Biochemist: Let's start with the surface our nanobody covers on its target, a DUF6036 domain-containing protein from Spirosoma. What does that surface offer a binder? These are the chains we begin with.
Target sequence: MNIADDEVLSLLKSLNRYKVQFLLVGGMAGVVHGHIRTTQDMDLWLKSDAETKASLILALKENNVVGADYLKDVPLLFGLTTVAVGKYGFTLDMGYQLKAFRDVDFEACYERAIDIVFDEVPFKVIQLNDLITEKLATGRPKYLNDVDELIKIKKDRNAD
Starting nanobody: EVQLVESGGGLVQPGGSLRLSCTASGMLPNIVSMGWYRQAPGNQRELAATINNAGFIIYADSVKGRFTISRDKNTVYLQMNSLKPEDTAVYYCHLEIKDRSGERLNYWGQGTQVTVSS

Folding the sequences together gives this model.
């Protein structure tokens, strides 16, 4: 999925308007860091508190997520809290923690996260080293190929 | 082969503006990113701004809100507003491509001097 999709931008604008604290992670975060691949999924690591969830639900409701209110009764867990966003339905997955990072690690990762602008919309993306750490901890074969590519990107930037 | 042609550097007073441009030519099958790095005397080269093939932009903290990067096909621009003496550096255009074999190749411009002085 191209990040240039109007539905992805609309969601990002809503998340910013409601001041939802999140980090873009997963395959789309790899694209941000220069990995060339197609992805149709968006993965968001959220701050684990009730205020953030309430704001998230508001952002989802204005972006055509049917049943967004259901999320208030469940914890956000990657792989289990997946919703379709928008009229054409890109997939959003959400969670309070990753394989390599617990909810208590969110603030530190958020502070070192990369500030990105896409079509004038700002948001934060997990730092490259943290993304590599997470993909290694997941241990899935497709993520090991991603790790190899991300390591090449890091090396090619010499000055880093 | 691949060539980068830079323009737009110069001398400007603090608070002034400059616009850098860089055009890439040659065999460019998959542009991964284009951007600007800068190097002041005695310092390491550092990122100023970059834009990748999906349209994601990264700015260095020191230039946020003052510099704007944009891209039109094979040309990248850096609009530099509210310039400070600390922005004085040689600015290098950077191009990353992925060739047909999947190799990532990096190209650098020859650099253009930006001097911010009263």

Structural biologist: It has a greasy patch and a charged edge. Target V31, V32, I116, V117, F118 and F123 form the patch, with the G34 to R37 loop beside it. Target E149, K152, I153 and D156 lie along a helix, followed by R157 and N158. The binder's CDR2 covers the patch, with F56 at its center, while CDR3 reaches the helix. Everything here is computed: both the structures and the binding outcomes are predictions from modeled complexes, not measurements.

Biochemist: The first round makes two edits: F to P at position 56 in CDR2 and R to N at position 104 in CDR3. What do the old residues do?

Structural biologist: Binder F56 packs against target V31, V32, I116, F118 and F123. R104 pairs with E149, hydrogen-bonds to the backbone of G34 and leans on I153. The edited design ranks far lower, so the start remains the incumbent. The model can't place it reliably, so there are no new contacts to read. Losing an aromatic ring and a positive charge together is a likely cause, but the two aren't separated.

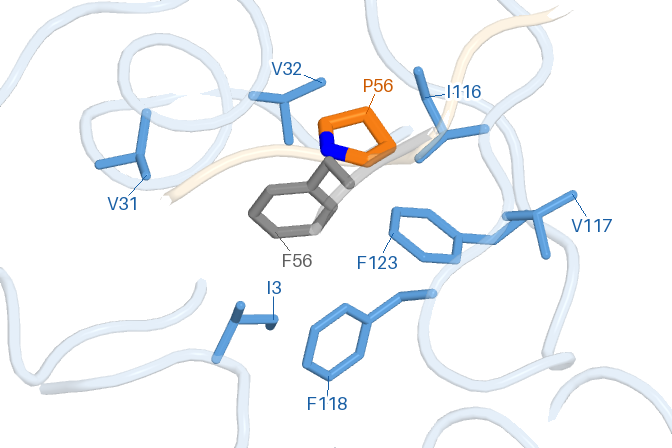
Close-up of F56P laid onto the earlier design's pose, with the old side chain gray, the new one orange and target residues including V31, V32, I116, F118 and F123 blue. Each close-up shows one of several predicted models, with close polar atoms joined by dashes; the text counts only contacts that most of the models share.

Biochemist: Next, I to T at position 57 and I to L at position 58, both in CDR2. I57 packs on target V117 and shares a backbone-to-backbone hydrogen bond with it; I58 packs on I114 and I116.

Structural biologist: The calculation strongly disfavors the pair, and the incumbent stays. Again the binding mode is uncertain. T is more polar than I, and L has a different shape, so a poorer fit to the greasy strand is plausible, though neither edit is tested alone.

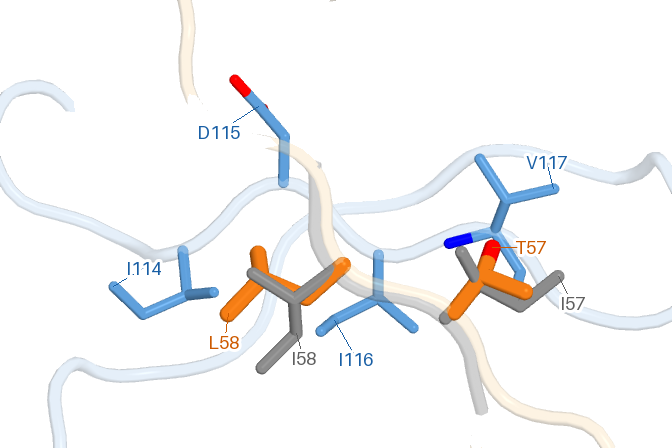
Close-up of I57T and I58L laid onto the earlier design's pose, near target I114, D115, I116 and V117.

Biochemist: Now a single edit, N to Y at position 53 in CDR2. The old N53 has no lasting contact with the target.

Structural biologist: This one ranks higher and becomes the incumbent. Y53 packs on target V31, H35 and I36, and its side chain hydrogen-bonds to the backbone of H35 and R37. A large aromatic side chain with a polar hydroxyl probably suits a site that is part greasy, part exposed backbone.

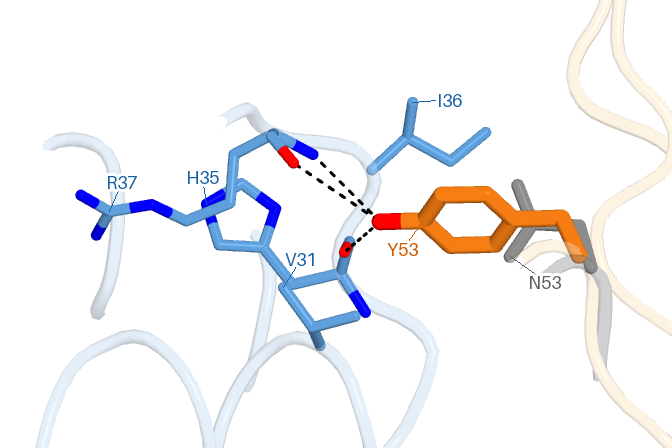
Close-up of N53Y with target V31, H35, I36 and R37.

Biochemist: With Y53 in place, what about P to G at position 29 in CDR1? P29 doesn't touch the target either.

Structural biologist: The edit is predicted to be harmless: the ranking hardly moves, and the incumbent is kept. G29 makes no lasting contact, which fits a position away from the interface.

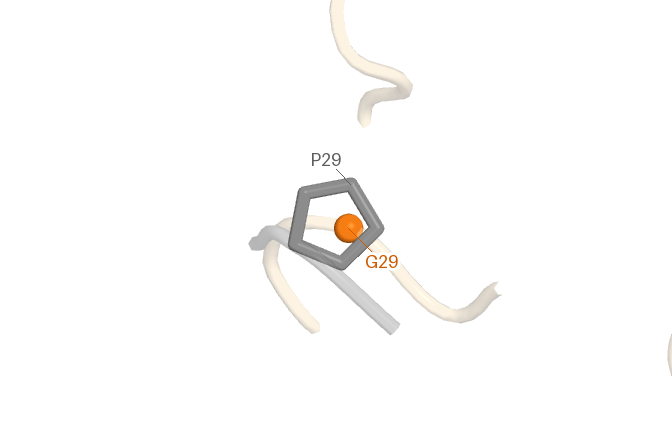
Close-up of P29G, with no target residue close enough to be drawn.

Biochemist: Two CDR3 edits follow: E to F at position 96 and K to L at position 98. E96 sits near target D156, a like charge, while K98 packs on I36 and forms a salt bridge with E149.

Structural biologist: Together they make predicted binding weaker, so the incumbent holds. L98 still packs on I36 but can't pair with E149, and F96 makes only slight contact with D156. Binder R104 picks up K152 but loses I153 and the G34 backbone. The lost salt bridge is a reasonable suspect, not a proven one.

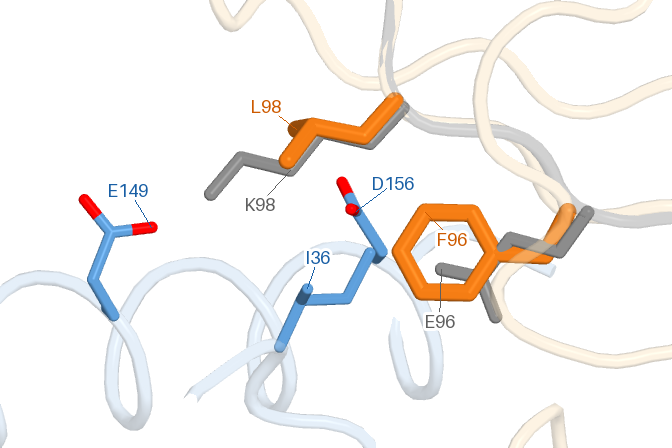
Close-up of E96F and K98L with target I36, E149 and D156.

Biochemist: Back in CDR2, the next round has G to Y at position 55 and F to V at position 56. G55 lightly brushes target V117, F118 and D119; F56 still fills the greasy patch.

Structural biologist: The pair is computed to be very unfavorable and isn't adopted. No dependable pose emerges. V fills less space than F, and Y adds bulk where G had none; either could hurt.

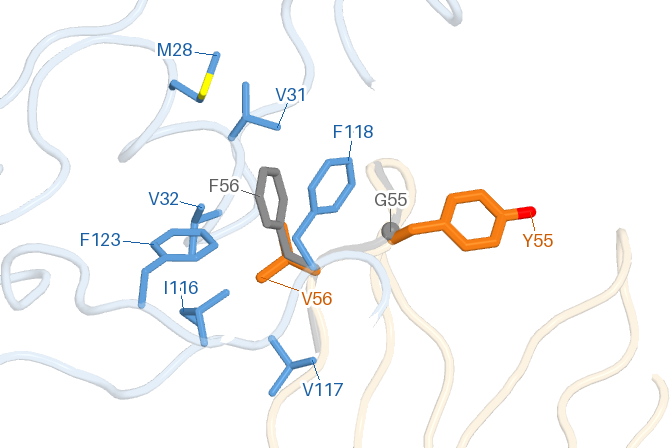
Close-up of G55Y and F56V laid onto the earlier design's pose, near target residues including V31, V32, I116, F118 and F123.

Biochemist: What if Y goes to G at position 53 while R goes to Y at position 104? Y53 holds the V31, H35 and I36 area plus the H35 and R37 backbone. R104 pairs with E149, bonds to the G34 backbone and packs on I153 and D156.

Structural biologist: That design falls far behind the incumbent, which stays. Its placement is too uncertain to interpret. G53 has no side chain to replace the tyrosine's contacts, but this round can't say whether Y104 helps or hurts.

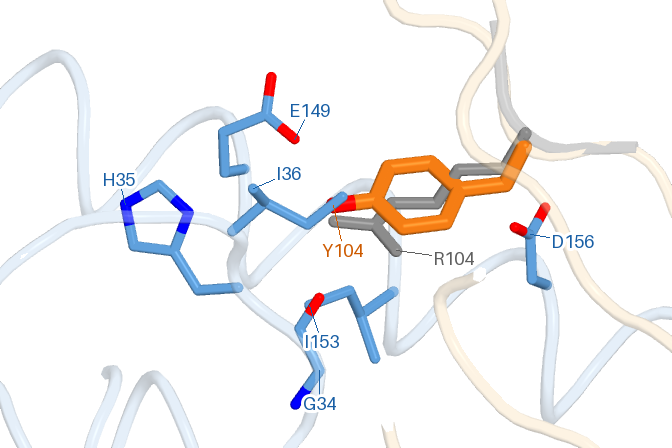
Close-up of R104Y laid onto the earlier design's pose, near target G34, H35, I36, E149, I153 and D156.

Biochemist: Then Y to G at position 53 again, this time with G to Q at position 55. The old contacts are the same: Y53 on the target's loop, G55 just grazing V117, F118 and D119.

Structural biologist: Predicted binding is much weaker, and the incumbent survives. The complex isn't confidently resolved. Removing the Y53 side chain is a likely cost in both rounds, though each carries a second edit.

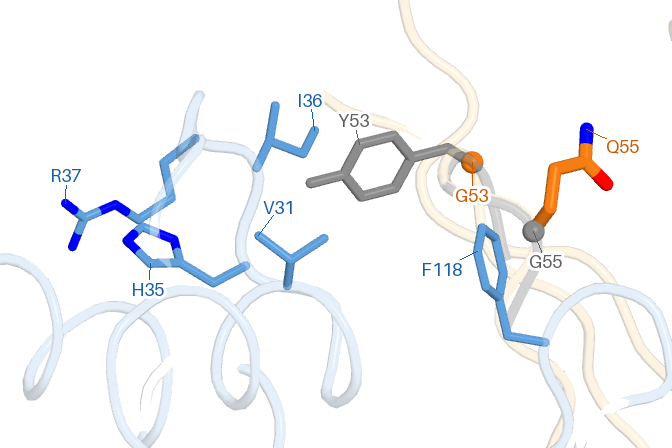
Close-up of Y53G and G55Q with target V31, H35, I36, R37 and F118.

Biochemist: Can we isolate K to L at position 98? K98 packs on target I36 and pairs with E149.

Structural biologist: Alone, it is predicted to be very harmful, and K98 stays. The model finds no trustworthy pose. L is greasy but uncharged, so it can't answer E149. Oddly, the drop is larger than when L98 came with F96, and the contacts don't explain why.

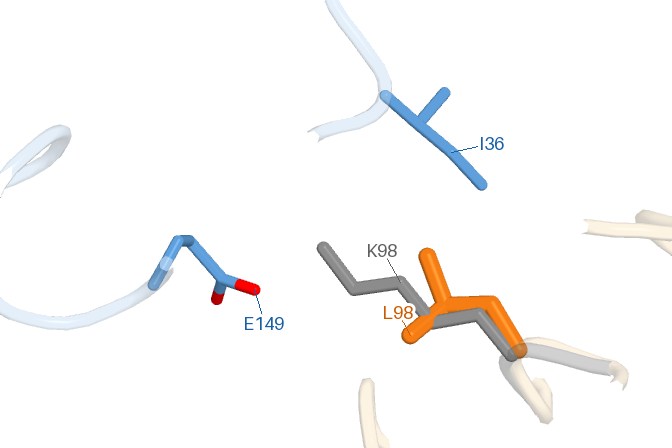
Close-up of K98L laid onto the earlier design's pose, near target I36 and E149.

Biochemist: The next pair is G to S at position 55 and Y to N at position 59. G55 has only its faint contact with the strand; Y59 packs on target V117.

Structural biologist: It ranks lower, so neither edit is carried forward. S55 now packs on F118, but N59 hardly reaches V117. Losing the aromatic contact may outweigh the small gain, though the pair leaves that open.

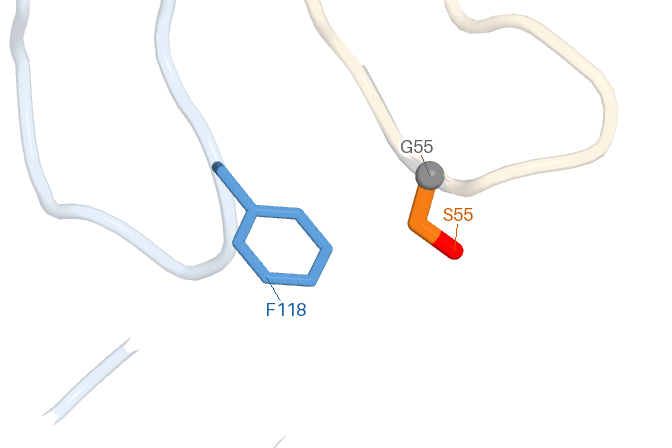
Close-up of G55S with target F118.

Biochemist: What about N to Y at position 52 with F to Q at position 56? N52's side chain hydrogen-bonds to the backbone of target V31 and V32, and F56 packs on the patch beside it.

Structural biologist: The calculation disfavors this heavily; the incumbent is unchanged. There is no reliable pose to inspect. Q is polar where F meets greasy residues, and Y is much larger than N, so both are suspects.

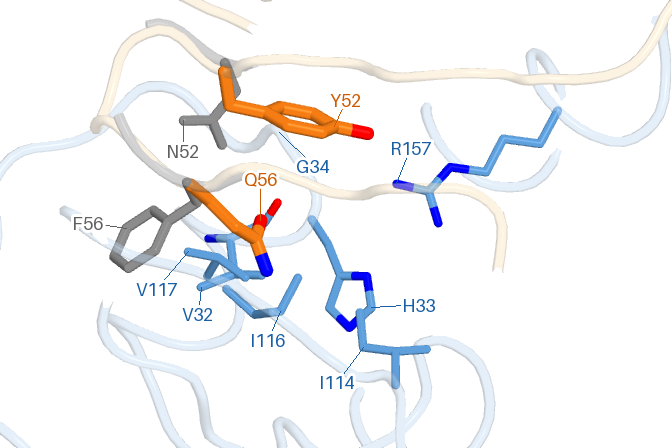
Close-up of N52Y and F56Q laid onto the earlier design's pose, near target residues including V32, G34, I116 and V117.

Biochemist: Now I to W at position 57, with K to L at position 98 once more. I57 packs on V117 and bonds to it through the backbone; K98 has I36 and E149.

Structural biologist: Predicted to be harmful, so the incumbent keeps both old residues. W57 retains the backbone bond but not the packing on V117, and L98 keeps I36 without the salt bridge. Binder Y37 and W108 gain contact with target R157, and I58 with V32, yet V32 of the binder loses G34 and Y59 loses V117. The missing charge at 98 may again contribute.

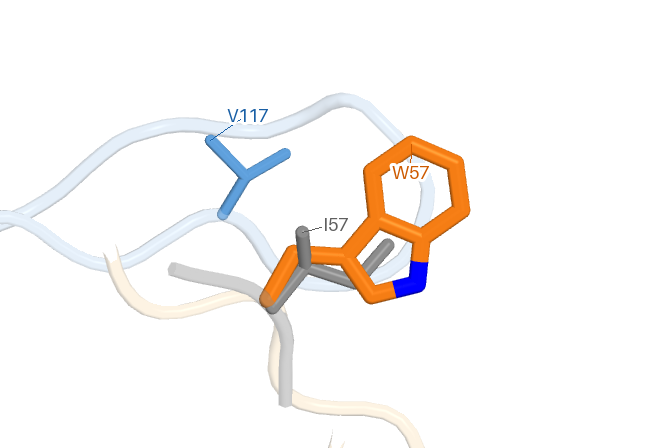
Close-up of I57W with target V117.

Biochemist: Let's take E to F at position 96 by itself. E96 sits close to D156, negative facing negative.

Structural biologist: It ranks far lower, and E96 stays for now. Removing the like charge isn't enough here, and without a confident pose the contacts can't say why.

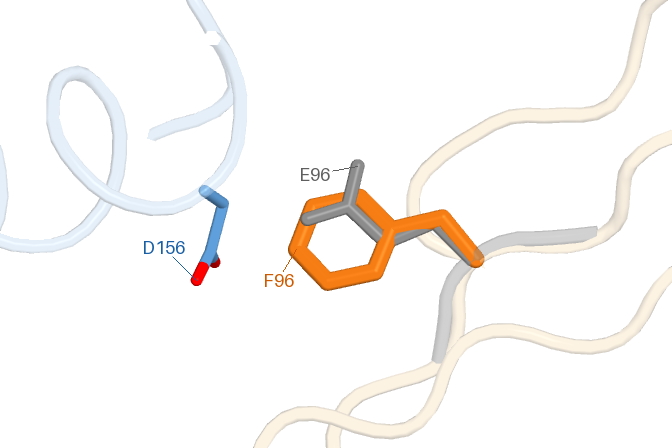
Close-up of E96F with target D156.

Biochemist: And N to F at position 52, alone? N52 holds the backbone of V31 and V32.

Structural biologist: Binding is predicted to be much weaker, and N52 remains. The pose is unreliable. F's side chain can't form hydrogen bonds, so that backbone link is probably lost.

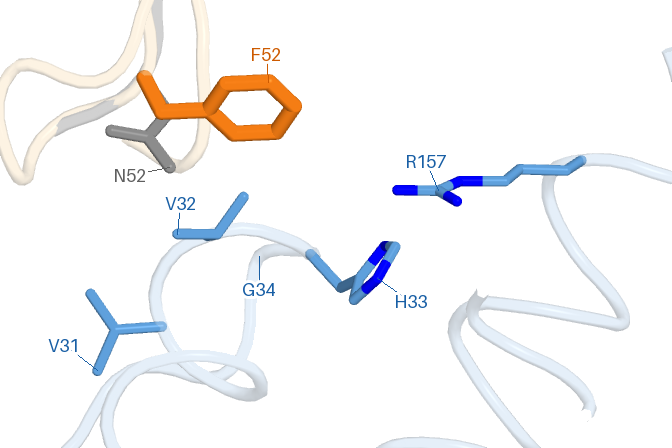
Close-up of N52F laid onto the earlier design's pose, near target V31, V32, H33, G34 and R157.

Biochemist: Position 53 returns, now Y to D. Y53 packs on V31, H35 and I36 and bonds to the H35 and R37 backbone.

Structural biologist: The edit is computed to be unfavorable, so Y53 is retained. D53 has no lasting target contact. It is smaller and lacks the ring, which likely explains the loss.

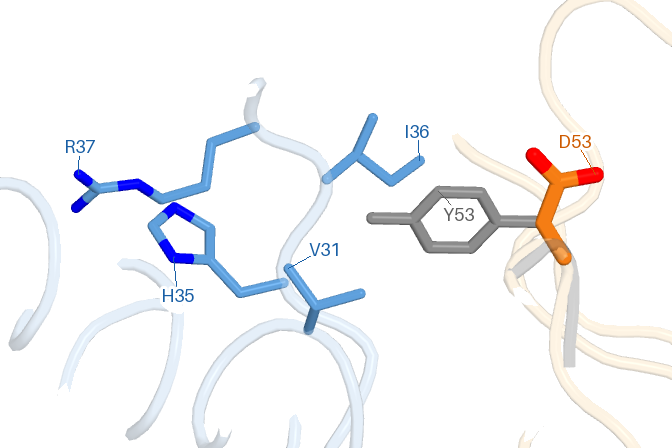
Close-up of Y53D with target V31, H35, I36 and R37.

Biochemist: Next, S to E at position 33 in CDR1 and E to R at position 103 in CDR3. Neither old residue has a steady partner on the target.

Structural biologist: Together they rank higher, and both join the incumbent. Yet neither E33 nor R103 gains a steady contact, so the contacts don't explain the improvement or show which edit matters.

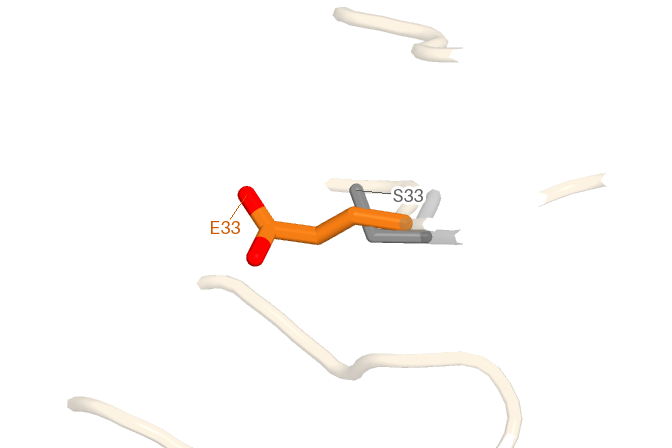
Close-up of S33E, with no target residue close enough to be drawn.

Biochemist: On that background, E goes to F at position 96 and R to Y at position 104. E96 faces D156; R104 pairs with E149, bonds to the G34 backbone and packs on I153.

Structural biologist: The pair is strongly favored and becomes the incumbent. F96 packs on target D156 and R157. Y104 hydrogen-bonds to E149 and packs on it, K152, I153 and D156. E33 now forms a salt bridge with R157, and N30 packs on I36, while N106 loses a hydrogen bond to D156. Two aromatic side chains probably cover the helix end better, but credit belongs to the pair.

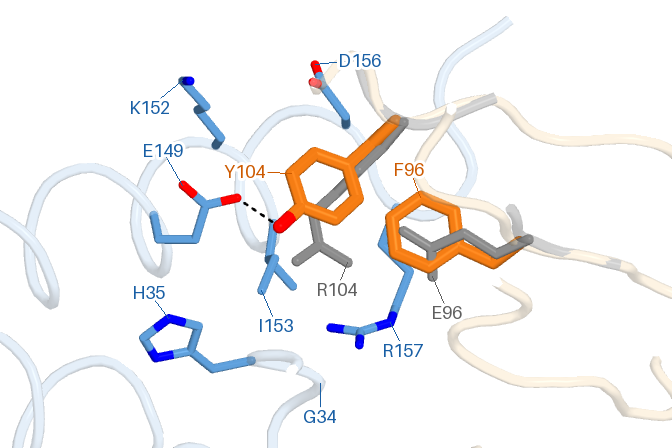
Close-up of E96F and R104Y with target residues including E149, K152, I153, D156 and R157.

Biochemist: One more round: A to D at position 54 in CDR2 and G to K at position 102 in CDR3. A54 lightly touches V31 and F118; G102 grazes K152.

Structural biologist: It ranks far lower and is set aside. The model doesn't settle on a pose. D puts a charge near greasy residues and K sits near a like-charged lysine, so either may be at fault.

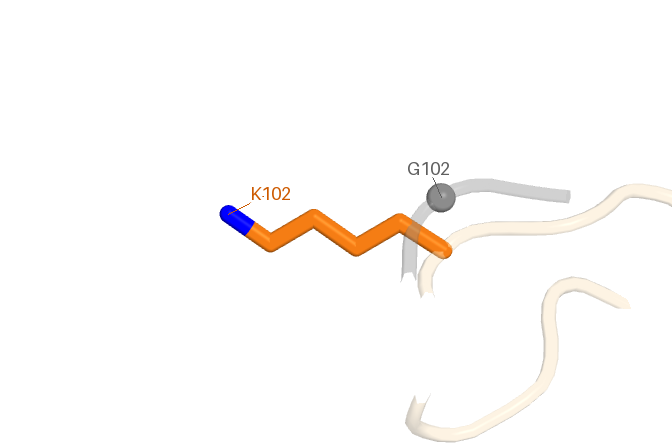
Close-up of G102K laid onto the earlier design's pose, with no target residue close enough to be drawn.

Biochemist: So which design finishes best?

Structural biologist: The incumbent from the round before, carrying E33, Y53, F96, R103 and Y104. It ranks far above the start, and its predicted interface is confident.
Best design: EVQLVESGGGLVQPGGSLRLSCTASGMLPNIVEMGWYRQAPGNQRELAATINYAGFIIYADSVKGRFTISRDKNTVYLQMNSLKPEDTAVYYCHLFIKDRSGRYLNYWGQGTQVTVSS

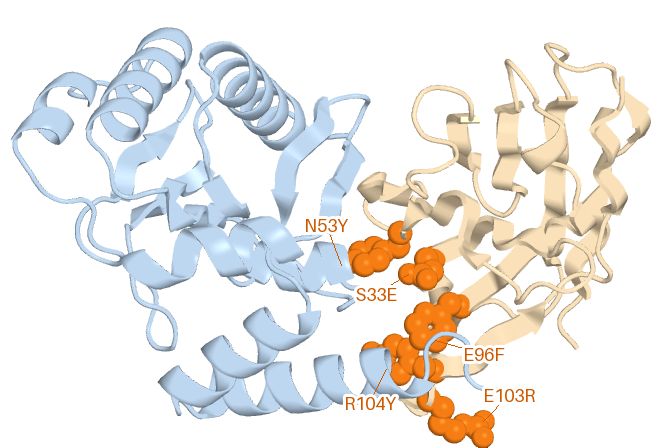
The whole final complex, with the target pale blue, the binder pale orange and the side chains that differ from the start shown as orange spheres.

Biochemist: What does this target want from a binder?

Structural biologist: The predictions favor a greasy, well-fitted CDR2. Keep F56 on the patch: P, V and Q all fail there, though always alongside another edit. I57, I58 and Y59 also look worth keeping, with the same caveat. N52 should stay small and able to hydrogen-bond to backbone, since F fails alone. Position 53 wants Y; N and D rank lower, and G fails in both pairs.

Biochemist: And toward the helix?

Structural biologist: Keep a positive charge at 98 to meet E149, because L ranks lower in every setting. Favor F96 and Y104 as a pair: F96 alone fails on an earlier background, and Y104 fails beside G53. E33 can then pair with R157, though its own contribution is unproven. Avoid polar or charged replacements against the greasy patch, and be wary of bulk at 55 and of new charges at 54 and 102, where the evidence comes only from paired edits.